# Editing a nanobody against the RutC family protein C23G10.2

The target is the RutC family protein C23G10.2, or possibly one domain of it. The site spans one face of a helix, neighboring loops and a little strand surface. All structures and outcomes here are computed predictions, with no assay behind them.

Target sequence: MSRQHVSSGGAWEAQVGYARAVRVGPTVHLSGTTAPGADARAQTEAIFEIAEKALAALGARLEDVVRTRMYVIDIEKDWPAIAEVHQARLGKTPPAATMVQVAKFIAPEVKVEIEMEAIIPGQSSL

Starting nanobody (VHH): QVQLQESGGGLVQPGGSLRLSCAASGTIGSIAAMGWYRQAPGKERELVASIVGKRHISYAESVEGRFTISRDNVKNTLYLQMNSLKPEDTAMYYCRDYDSMSWGQGTQVTVSS

Computed backbone of the complex, before any changes:
């Protein structure tokens, strides 16, 4: 299967050795994504904008997403806002999903981080 | 590597306006995720405004309706239009590029009568 990736051009990607997203055949894997925002809702909305762009660069759409994992710093406070955005962006083609609380993020202002997996329909890759 | 240079700060009276600029160099293509932060003396650095992609803009409650974030992808420049300035807006203002996690050196904004 062919392999492609997308870089965001950040120094952290080169220093750590990861890509924004990776495609192998019909499958696309989005690295854990964070975004700026004053609260968890704003960060989640911005995450979906970043994710949509990265997926599109590899030929996928949000409706091709089959798996999400949502990592949250304060799940009791923030899960309703995060879930509402997740439903708004993915609810018509619902993915398998995980939401869990984590102990810490690298950056202290981060309230939510999301990773995604997509499968592009109609692609023969096996 | 991305380098950021802020400009446009200065001394202004209450009610006045300033426009901050942040020129980004070393990037290829458009700025995807950027923001303005500020740090007042004795306080922690706080997010003022952010812009991600084409349509996601977020403001701190304290500046909403008075400040406007925008960008020029041709010039690779981020802007902050600050209107109706108040003494509590006095701070060092920093530009940040989220993809590279870079900060600028800052530009001072001072609002005093």
């Amino acid at each position: 299967m062919s392999r492609q990736h997308v870089s965001s051009g950040g120094a952290w990607e080169a220093q750590v050795g990861y890509a924004r997203a990776v495609r192998v055949g019909p499958t696309v894997h989005l690295s854990g994504t964070t975004a700026p925002g004053a609260d968890a809702r704003a960060q989640t909305e911005a995450i979906f904008e970043i994710a949509e762009k990265a997926l599109a660069a590899l030929g996928a759409r949000l409706e091709d997403v089959v798996r999400t994992r949502m990592y949250v710093i304060d799940i009791e406070k923030d899960w309703p806002a995060i879930a509402e955005v997740h439903q708004a962006r993915l609810g018509k083609t619902p993915p398998a999903a995980t939401m869990v609380q984590v102990a810490k993020f690298i950056a202290p202002e981060v309230k939510v981080e999301i990773e995604m997996e997509a499968i592009i329909p109609g692609q023969s890759s096996l | 590597q991305v380098q950021l240079q802020e400009s446009g700060g200065g001394l202004v009276q209450p009610g006045g306006s300033l426009r901050l600029s942040c020129a980004a160099s070393g990037t290829i293509g458009s700025i995807a995720a950027m923001g303005w932060y500020r740090q007042a003396p004795g306080k922690e650095r706080e997010l003022v405004a952010s812009i991600v992609g084409k349509r996601h803009i977020s403001y701190a409650e304290s500046v909403e309706g008075r400040f406007t974030i925008s960008r020029d992808n041709v010039k690779n420049t981020l802007y902050l239009q600050m209107n109706s300035l108040k003494p509590e807006d006095t701070a060092m203002y920093y530009c940040r590029d989220y993809d590279s996690m870079s900060w600028g050196q800052g530009t001072q904004v001072t609002v005093s009568s």

Numbering runs sequentially along each chain, not by an antibody scheme. Residues belong to the nanobody unless marked as the target's. Each mutant is built from and compared with the working design, the best so far.

## p.Ile31Phe, p.Arg55Lys and p.Tyr98Trp

Ile31 in CDR1 has no steady contact, Arg55 in CDR2 forms a salt bridge with target Glu49, and Tyr98 in CDR3 rests on target Ala35 and Pro36. The edits are expected to help greatly, and this mutant becomes the working design.

Phe31 nestles among target Ser8, Arg20, Ile50, Lys53 and Ala54. Trp98 hydrogen-bonds to target Thr34 and extends to target Glu109 and Val110, while Lys55 only grazes target Glu49. The larger rings probably bury more surface, though no edit is tested alone.

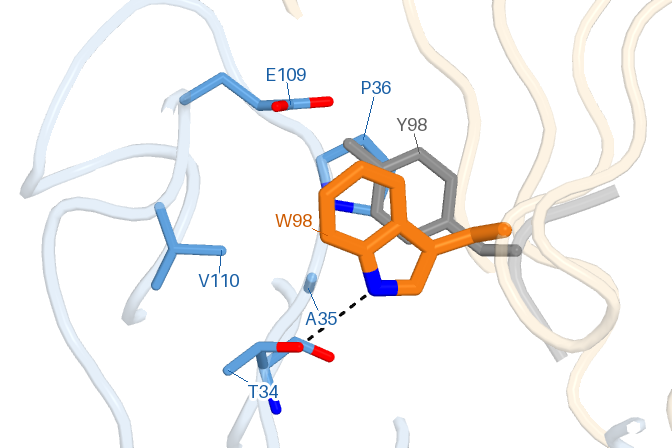
p.Tyr98Trp beside target Thr34, Pro36 and Val110, with the old side chain gray, the new one orange and target residues blue. Each close-up shows one of several predicted models, with close polar atoms joined by dashes; the discussion ignores those that don't recur across predictions.

## p.Ser30Leu, p.Gly53Asn and p.Ser100Val

Ser30 hydrogen-bonds to target Ser7, Ser8 and Lys53. Gly53 skims target Glu49, and Ser100 skims target Ala11. Little change is expected, so the working design stays.

Leu30 keeps the backbone bonds but loses the one to target Ser7. Asn53 bonds to target Glu49 and Lys53, and Val100 finds no partner. New polar bonds may merely replace bonds to water.

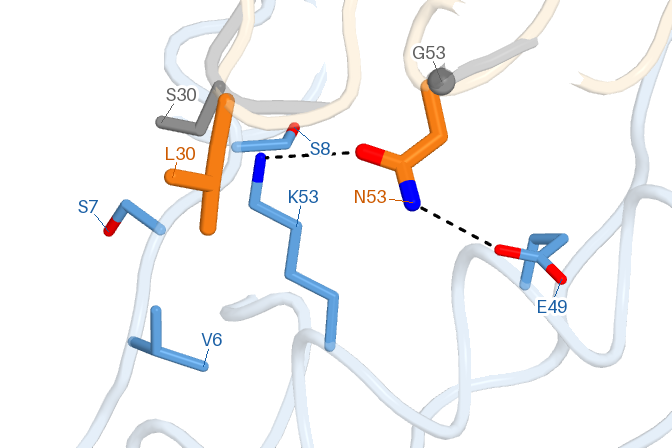
p.Ser30Leu and p.Gly53Asn near target Ser8, Glu49 and Lys53.

## p.Ser30Asp, p.Gly53Val and p.Met101Glu

Ser30 and Gly53 sit as before, and Met101 in CDR3 brushes target Trp12 and Ala107. This combination is expected to help and is carried forward.

Val53 lies against target Glu49, Ile50 and Lys53, and Glu101 hydrogen-bonds to target Trp12. Asp30 gives up its hydrogen bonds but touches target Lys53. Covering more of the helix and securing the tryptophan plausibly outweigh that loss.

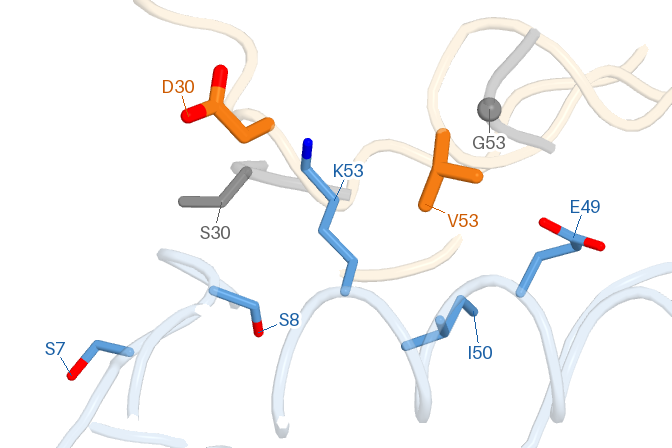
p.Ser30Asp and p.Gly53Val near target Ser8, Ile50 and Lys53.

## p.Asp30Asn, p.Phe31Gly and p.Asp99Ser

Asp30 touches target Lys53, Phe31 lies among target Val6, Ser8, Lys53 and Ala54, and Asp99 pairs with target Arg20. These edits are expected to hurt and are dropped.

Asn30 bonds to target Lys53 through its backbone, and Ser99 loses the salt bridge. Gly31 leaves the ring's place nearly empty, which is probably the main cost.

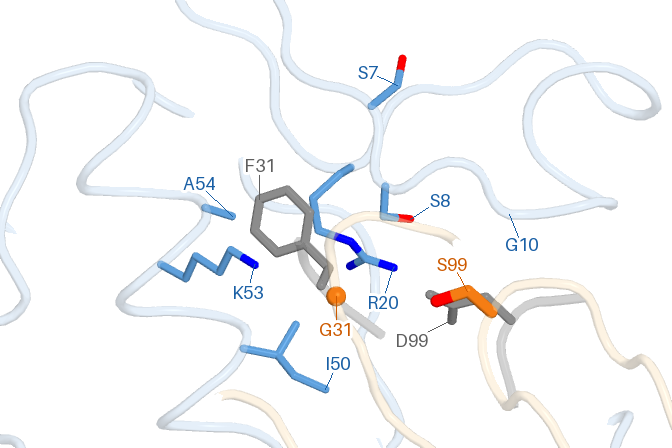
p.Phe31Gly and p.Asp99Ser near target Ser8, Arg20 and Lys53.

## p.Phe31His, p.Arg96Asp and p.Ser100Pro

Phe31 bridges the target's helix and early residues, Arg96 in CDR3 pairs with target Glu109, and Ser100 grazes target Ala11. The mutant is expected to hurt binding badly and is set aside.

It cannot be placed reliably, so its contacts are unknown. Asp96 could repel target Glu109, and proline could distort CDR3.

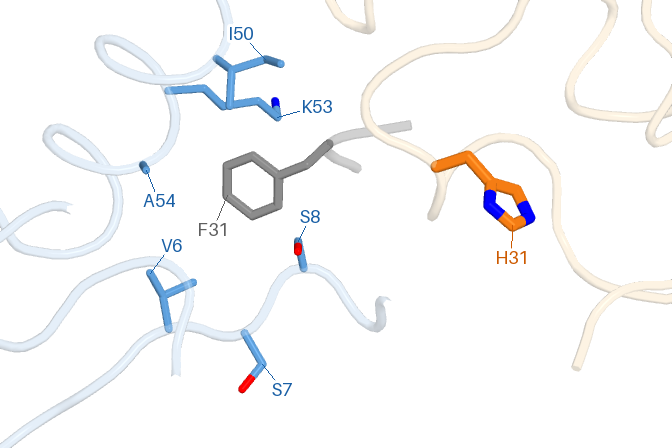
p.Phe31His near target Val6, Ser8 and Lys53, with the mutant laid onto the earlier design's pose.

## p.Phe31Tyr, p.Val53Arg and p.Ser58Trp

Phe31 and Val53 both contact target Lys53, while Ser58 in CDR2 skims target Gly37 and Ala42. Expected to hurt severely, these edits are discarded.

The nanobody shifts. Arg53 pairs with target Glu49 and Trp58 meets target Ala38, but Tyr31 has no steady contact. Added bulk may prevent the earlier fit.

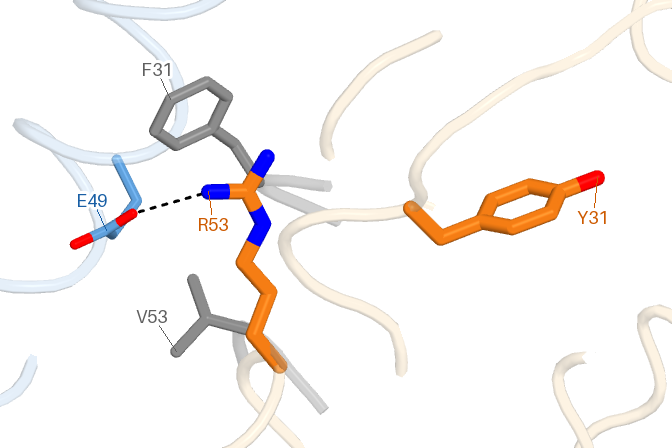
p.Phe31Tyr and p.Val53Arg with target Glu49, the old binder laid onto the new pose.

## p.Asp30Glu, p.Ser50Gly and p.Glu101Lys

Asp30 touches target Lys53, Ser50 in CDR2 rests on target Pro36, and Glu101 bonds to target Trp12. The set is expected to hurt greatly and is not kept.

Glu30 preserves its contact, but Gly50 loses the proline. Lys101 still touches target Trp12 but cannot accept a hydrogen bond as glutamate can. Either loss could matter.

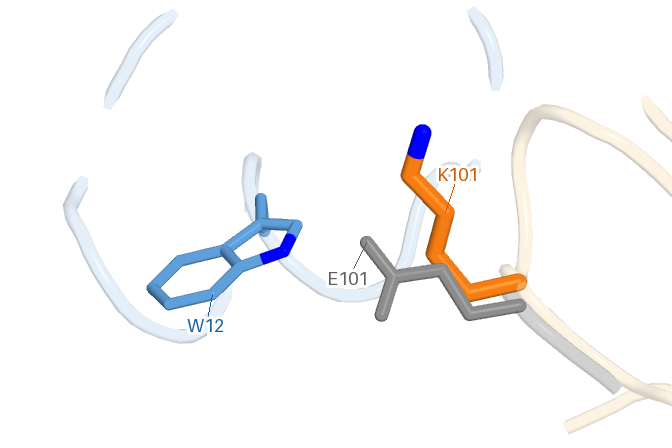
p.Glu101Lys beside target Trp12.

## p.Ala33Tyr and p.Ser50Met

Ala33 in CDR1 and Ser50 both sit against target Pro36. Enlarging them is expected to hurt badly, and the working design stands.

No dependable binding arrangement emerges. The space around the proline is probably too tight for both larger side chains.

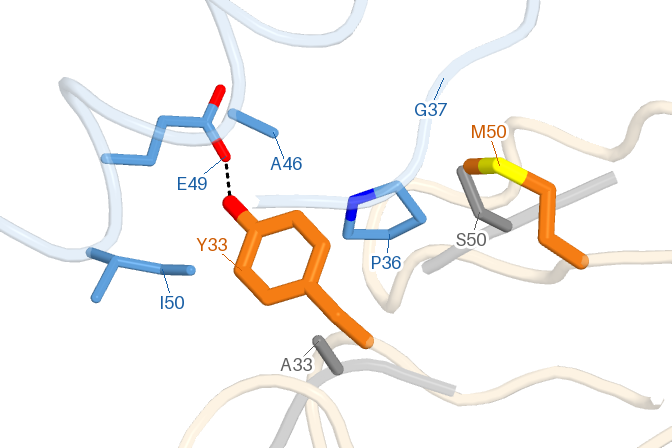
p.Ala33Tyr and p.Ser50Met near target Pro36, Ala46 and Ile50.

## p.Phe31Tyr, p.Tyr59Lys and p.Ser100Arg

Phe31 occupies its patch by target Ala54, Tyr59 in CDR2 brushes target Ala38, and Ser100 brushes target Ala11. This mutant is expected to hurt binding and is left behind.

Tyr31 retains the ring's contacts, Lys59 remains marginal, and Arg100 gains a bond to the backbone of target Gly9. The contacts do not explain the decline.

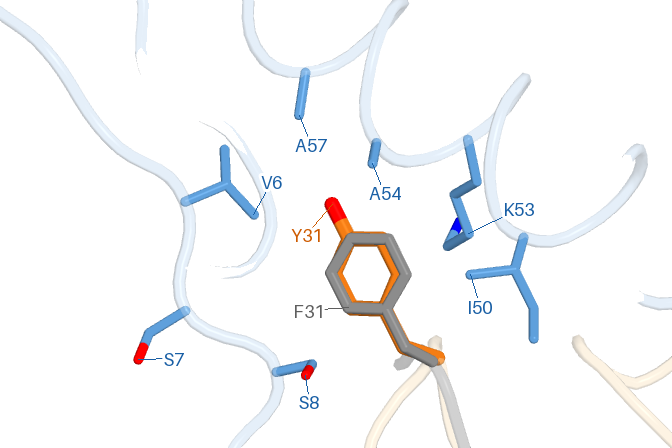
p.Phe31Tyr among target Val6, Ser8, Lys53 and Ala54.

## p.Asp30Gln and p.Ser50Gly

Asp30 meets target Lys53, and Ser50 meets target Pro36. The pair is expected to hurt considerably, so neither is retained.

The mutant's position on the target is uncertain. Two large setbacks now share Gly50, suggesting that the serine matters.

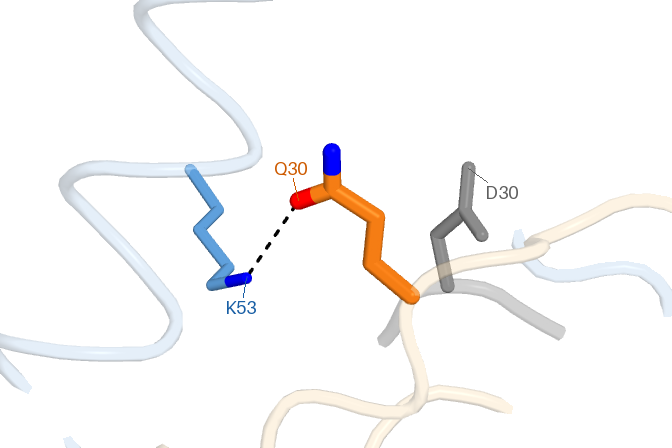
p.Asp30Gln beside target Lys53.

## p.Lys54Asp, p.His56Tyr and p.Ser100Thr

In CDR2, Lys54 has no steady partner, while His56 bonds to target Glu45 and touches target Ala46 and Glu49. Ser100 remains peripheral. The edits are expected to help, giving a new working design.

Tyr56 lacks that hydrogen bond but extends along the helix to target Ala42. Asp54 makes no steady contact, and Thr100 grazes target Gly9 and Gly10. Broader coverage may contribute, as may a new backbone bond between Asp30 and target Ser8.

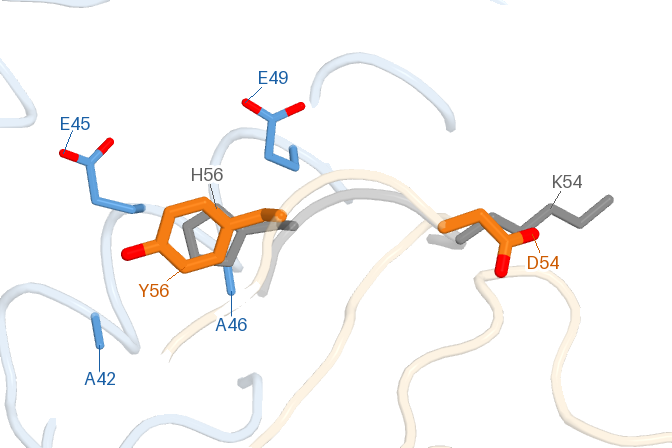
p.His56Tyr and p.Lys54Asp with target Ala42, Glu45, Ala46 and Glu49.

## p.Ser50Tyr, p.Val53Lys and p.Ser58Gly

Ser50 contacts target Pro36, Val53 contacts target Ile50 and Lys53, and Ser58 skims target Gly37 and Ala42. These changes are expected to hurt sharply and are dropped.

Tyr50 reaches target Gly37 and Ala38, the nanobody's new Lys53 pairs with target Glu49, and Gly58 loses contact. The nanobody moves, pulling Asp30 and Phe31 off target Ser8. The new contacts apparently come at the expense of the overall fit.

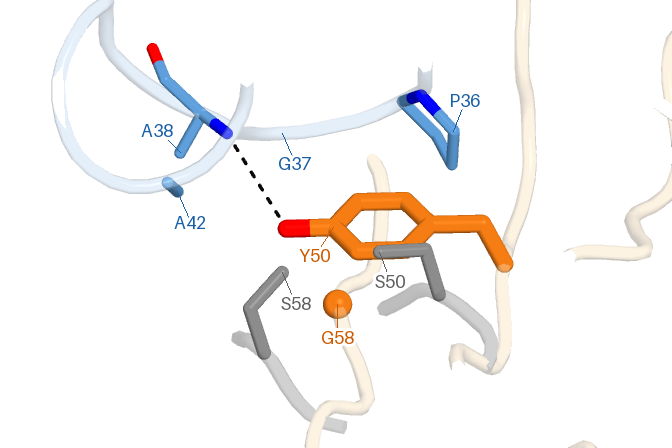
p.Ser50Tyr and p.Ser58Gly near target Pro36, Gly37 and Ala38.

## p.Gly29Ser and p.Met34Leu

In CDR1, Gly29 grazes target Ser8, and Met34 has no steady target contact. Together the edits are expected to help, and both join the working design.

Ser29 hydrogen-bonds to the backbone of target Ser8 as Asp30 lets go, and Tyr56 gains a bond to target Glu45. The serine may anchor CDR1, while any effect of Leu34 is probably indirect.

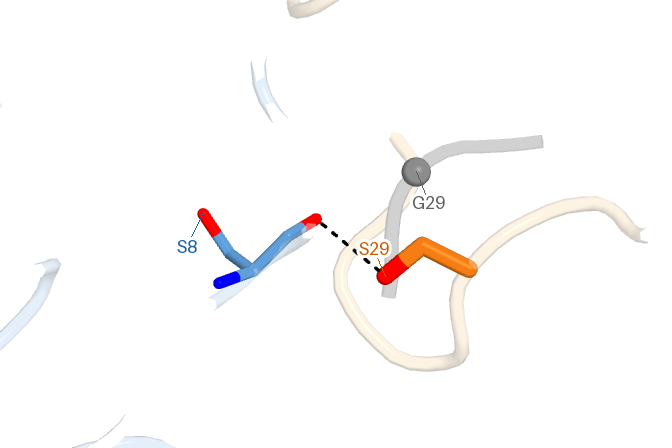
p.Gly29Ser beside target Ser8.

## p.Ser29Ala and p.Arg96Leu

Ser29 bonds to target Ser8, and Arg96 pairs with target Glu109. Replacing both is expected to hurt greatly, so they stay.

Ala29 only brushes target Ser8, and Leu96 has no steady contact. Nonpolar side chains can sustain neither bond, which likely explains the loss.

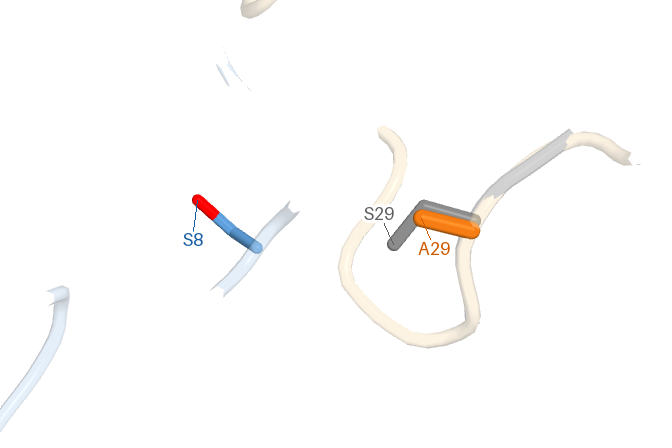
p.Ser29Ala beside target Ser8.

## p.Asp30Asn, p.Ala33Thr and p.Val52Thr

Asp30 now only skims target Lys53. Ala33 touches target Pro36, and Val52 in CDR2 sits among target Pro36, Ala46 and Ile50. The trio is expected to hurt and is not adopted.

Asn30 and Thr33 keep similar contacts. Thr52 bonds to target Glu49 but leaves target Pro36 and Ile50, and Val53 also loses target Ile50. A hydroxyl seems poorly suited to this nonpolar patch.

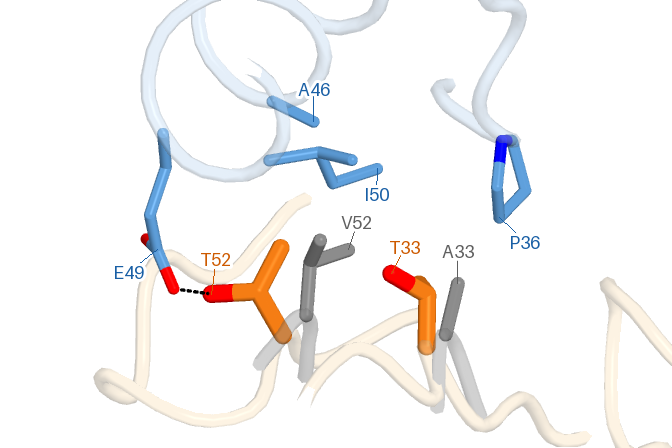
p.Val52Thr and p.Ala33Thr near target Pro36, Glu49 and Ile50.

## p.Lys55Leu, p.Tyr56Arg and p.Trp98Asp

Lys55 now pairs with target Glu49, Tyr56 lines the helix, and Trp98 covers the target loops around Pro36 and Val110. This mutant is expected to hurt binding severely and is discarded.

It has no trustworthy placement. Swapping the broad tryptophan for a small acid near target Glu109 is a plausible cause.

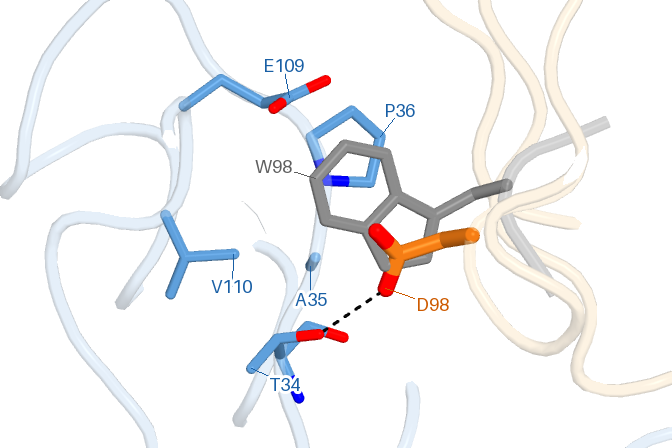
p.Trp98Asp with target Thr34, Pro36, Glu109 and Val110.

## p.Asp30Leu, p.Tyr56Ser and p.Asp99Asn

Asp30 brushes target Lys53, Tyr56 bonds to target Glu45, and Asp99 binds target Arg20 and Ala11. The edits are expected to make little difference, and the working design is unchanged.

Leu30 leans on target Lys53, and Ser56 bonds to the backbone of target Ala46. Asn99 loses the salt bridge but keeps its backbone bond to target Ala11. The ring and the salt bridge appear replaceable, perhaps because new contacts compensate.

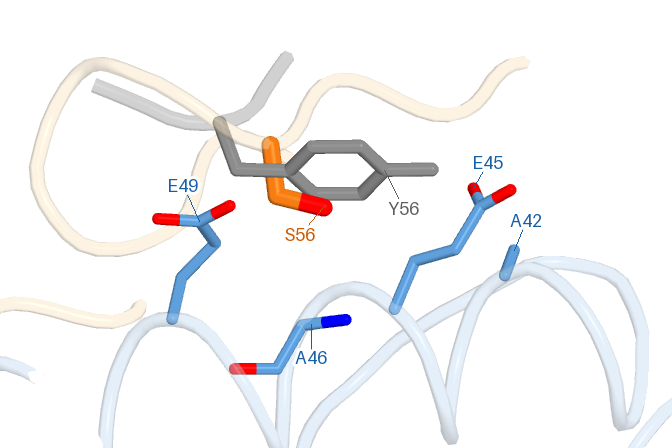
p.Tyr56Ser beside target Glu45, Ala46 and Glu49.

## p.Ser29Ala, p.Phe31Tyr and p.Ser50Asp

Ser29 and Phe31 both contact target Ser8, while Ser50 rests on target Pro36. These edits are expected to hurt badly, and none is kept.

The complex cannot be modelled with confidence. Losing the Ser29 hydroxyl or burying a charge beside the proline could be responsible.

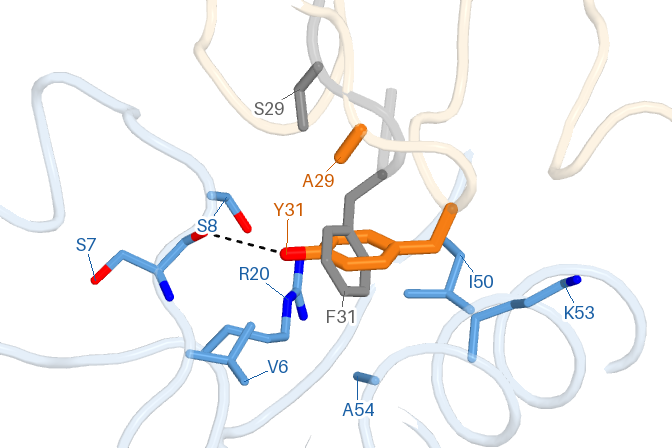
p.Phe31Tyr and p.Ser29Ala near target Val6, Ser8 and Lys53.

## The resulting design

The best design overall is the mutant that added p.Gly29Ser and p.Met34Leu to the earlier retained edits. It is expected to bind far better than the starting nanobody, and its predicted interface is confident.

Final sequence: QVQLQESGGGLVQPGGSLRLSCAASGTISDFAALGWYRQAPGKERELVASIVVDKYISYAESVEGRFTISRDNVKNTLYLQMNSLKPEDTAMYYCRDWDTESWGQGTQVTVSS

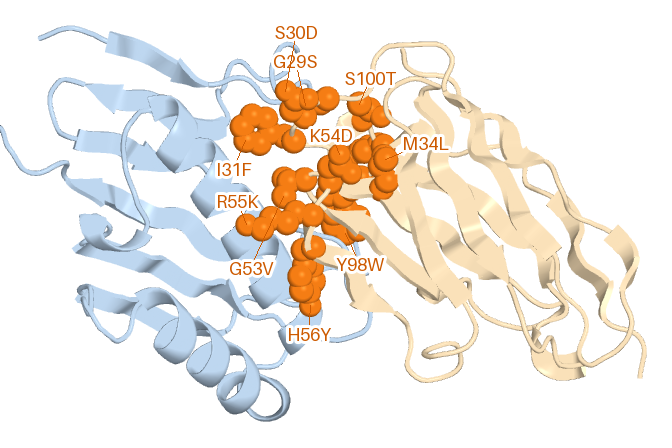
The final complex, with the target pale blue, the nanobody pale orange and side chains that differ from the start as orange spheres.

## What this target wants

Because edits came in groups, single-position preferences are inferences. The predictions favor Phe31 between target Val6 and Ala54, and Trp98 across the loops bearing target Pro36 and Val110. Around target Pro36 they favor small Ala33 and Ser50, with nonpolar Val52 and Val53 against the helix.

The favored polar contacts join Ser29 to target Ser8, Arg96 to target Glu109, and Glu101 to target Trp12. Lys55 and Tyr56 meet the helix's glutamates, although positions 56, 30, 99 and 100 tolerate some variation.

The predictions discourage replacing Phe31, even with tyrosine, and putting glycine, bulk or charge at position 50. They also disfavor long positive side chains at 53, a hydroxyl at 52 and removing the positive charge at 96. An extra hydrogen bond or salt bridge seems a poor trade for a close fit.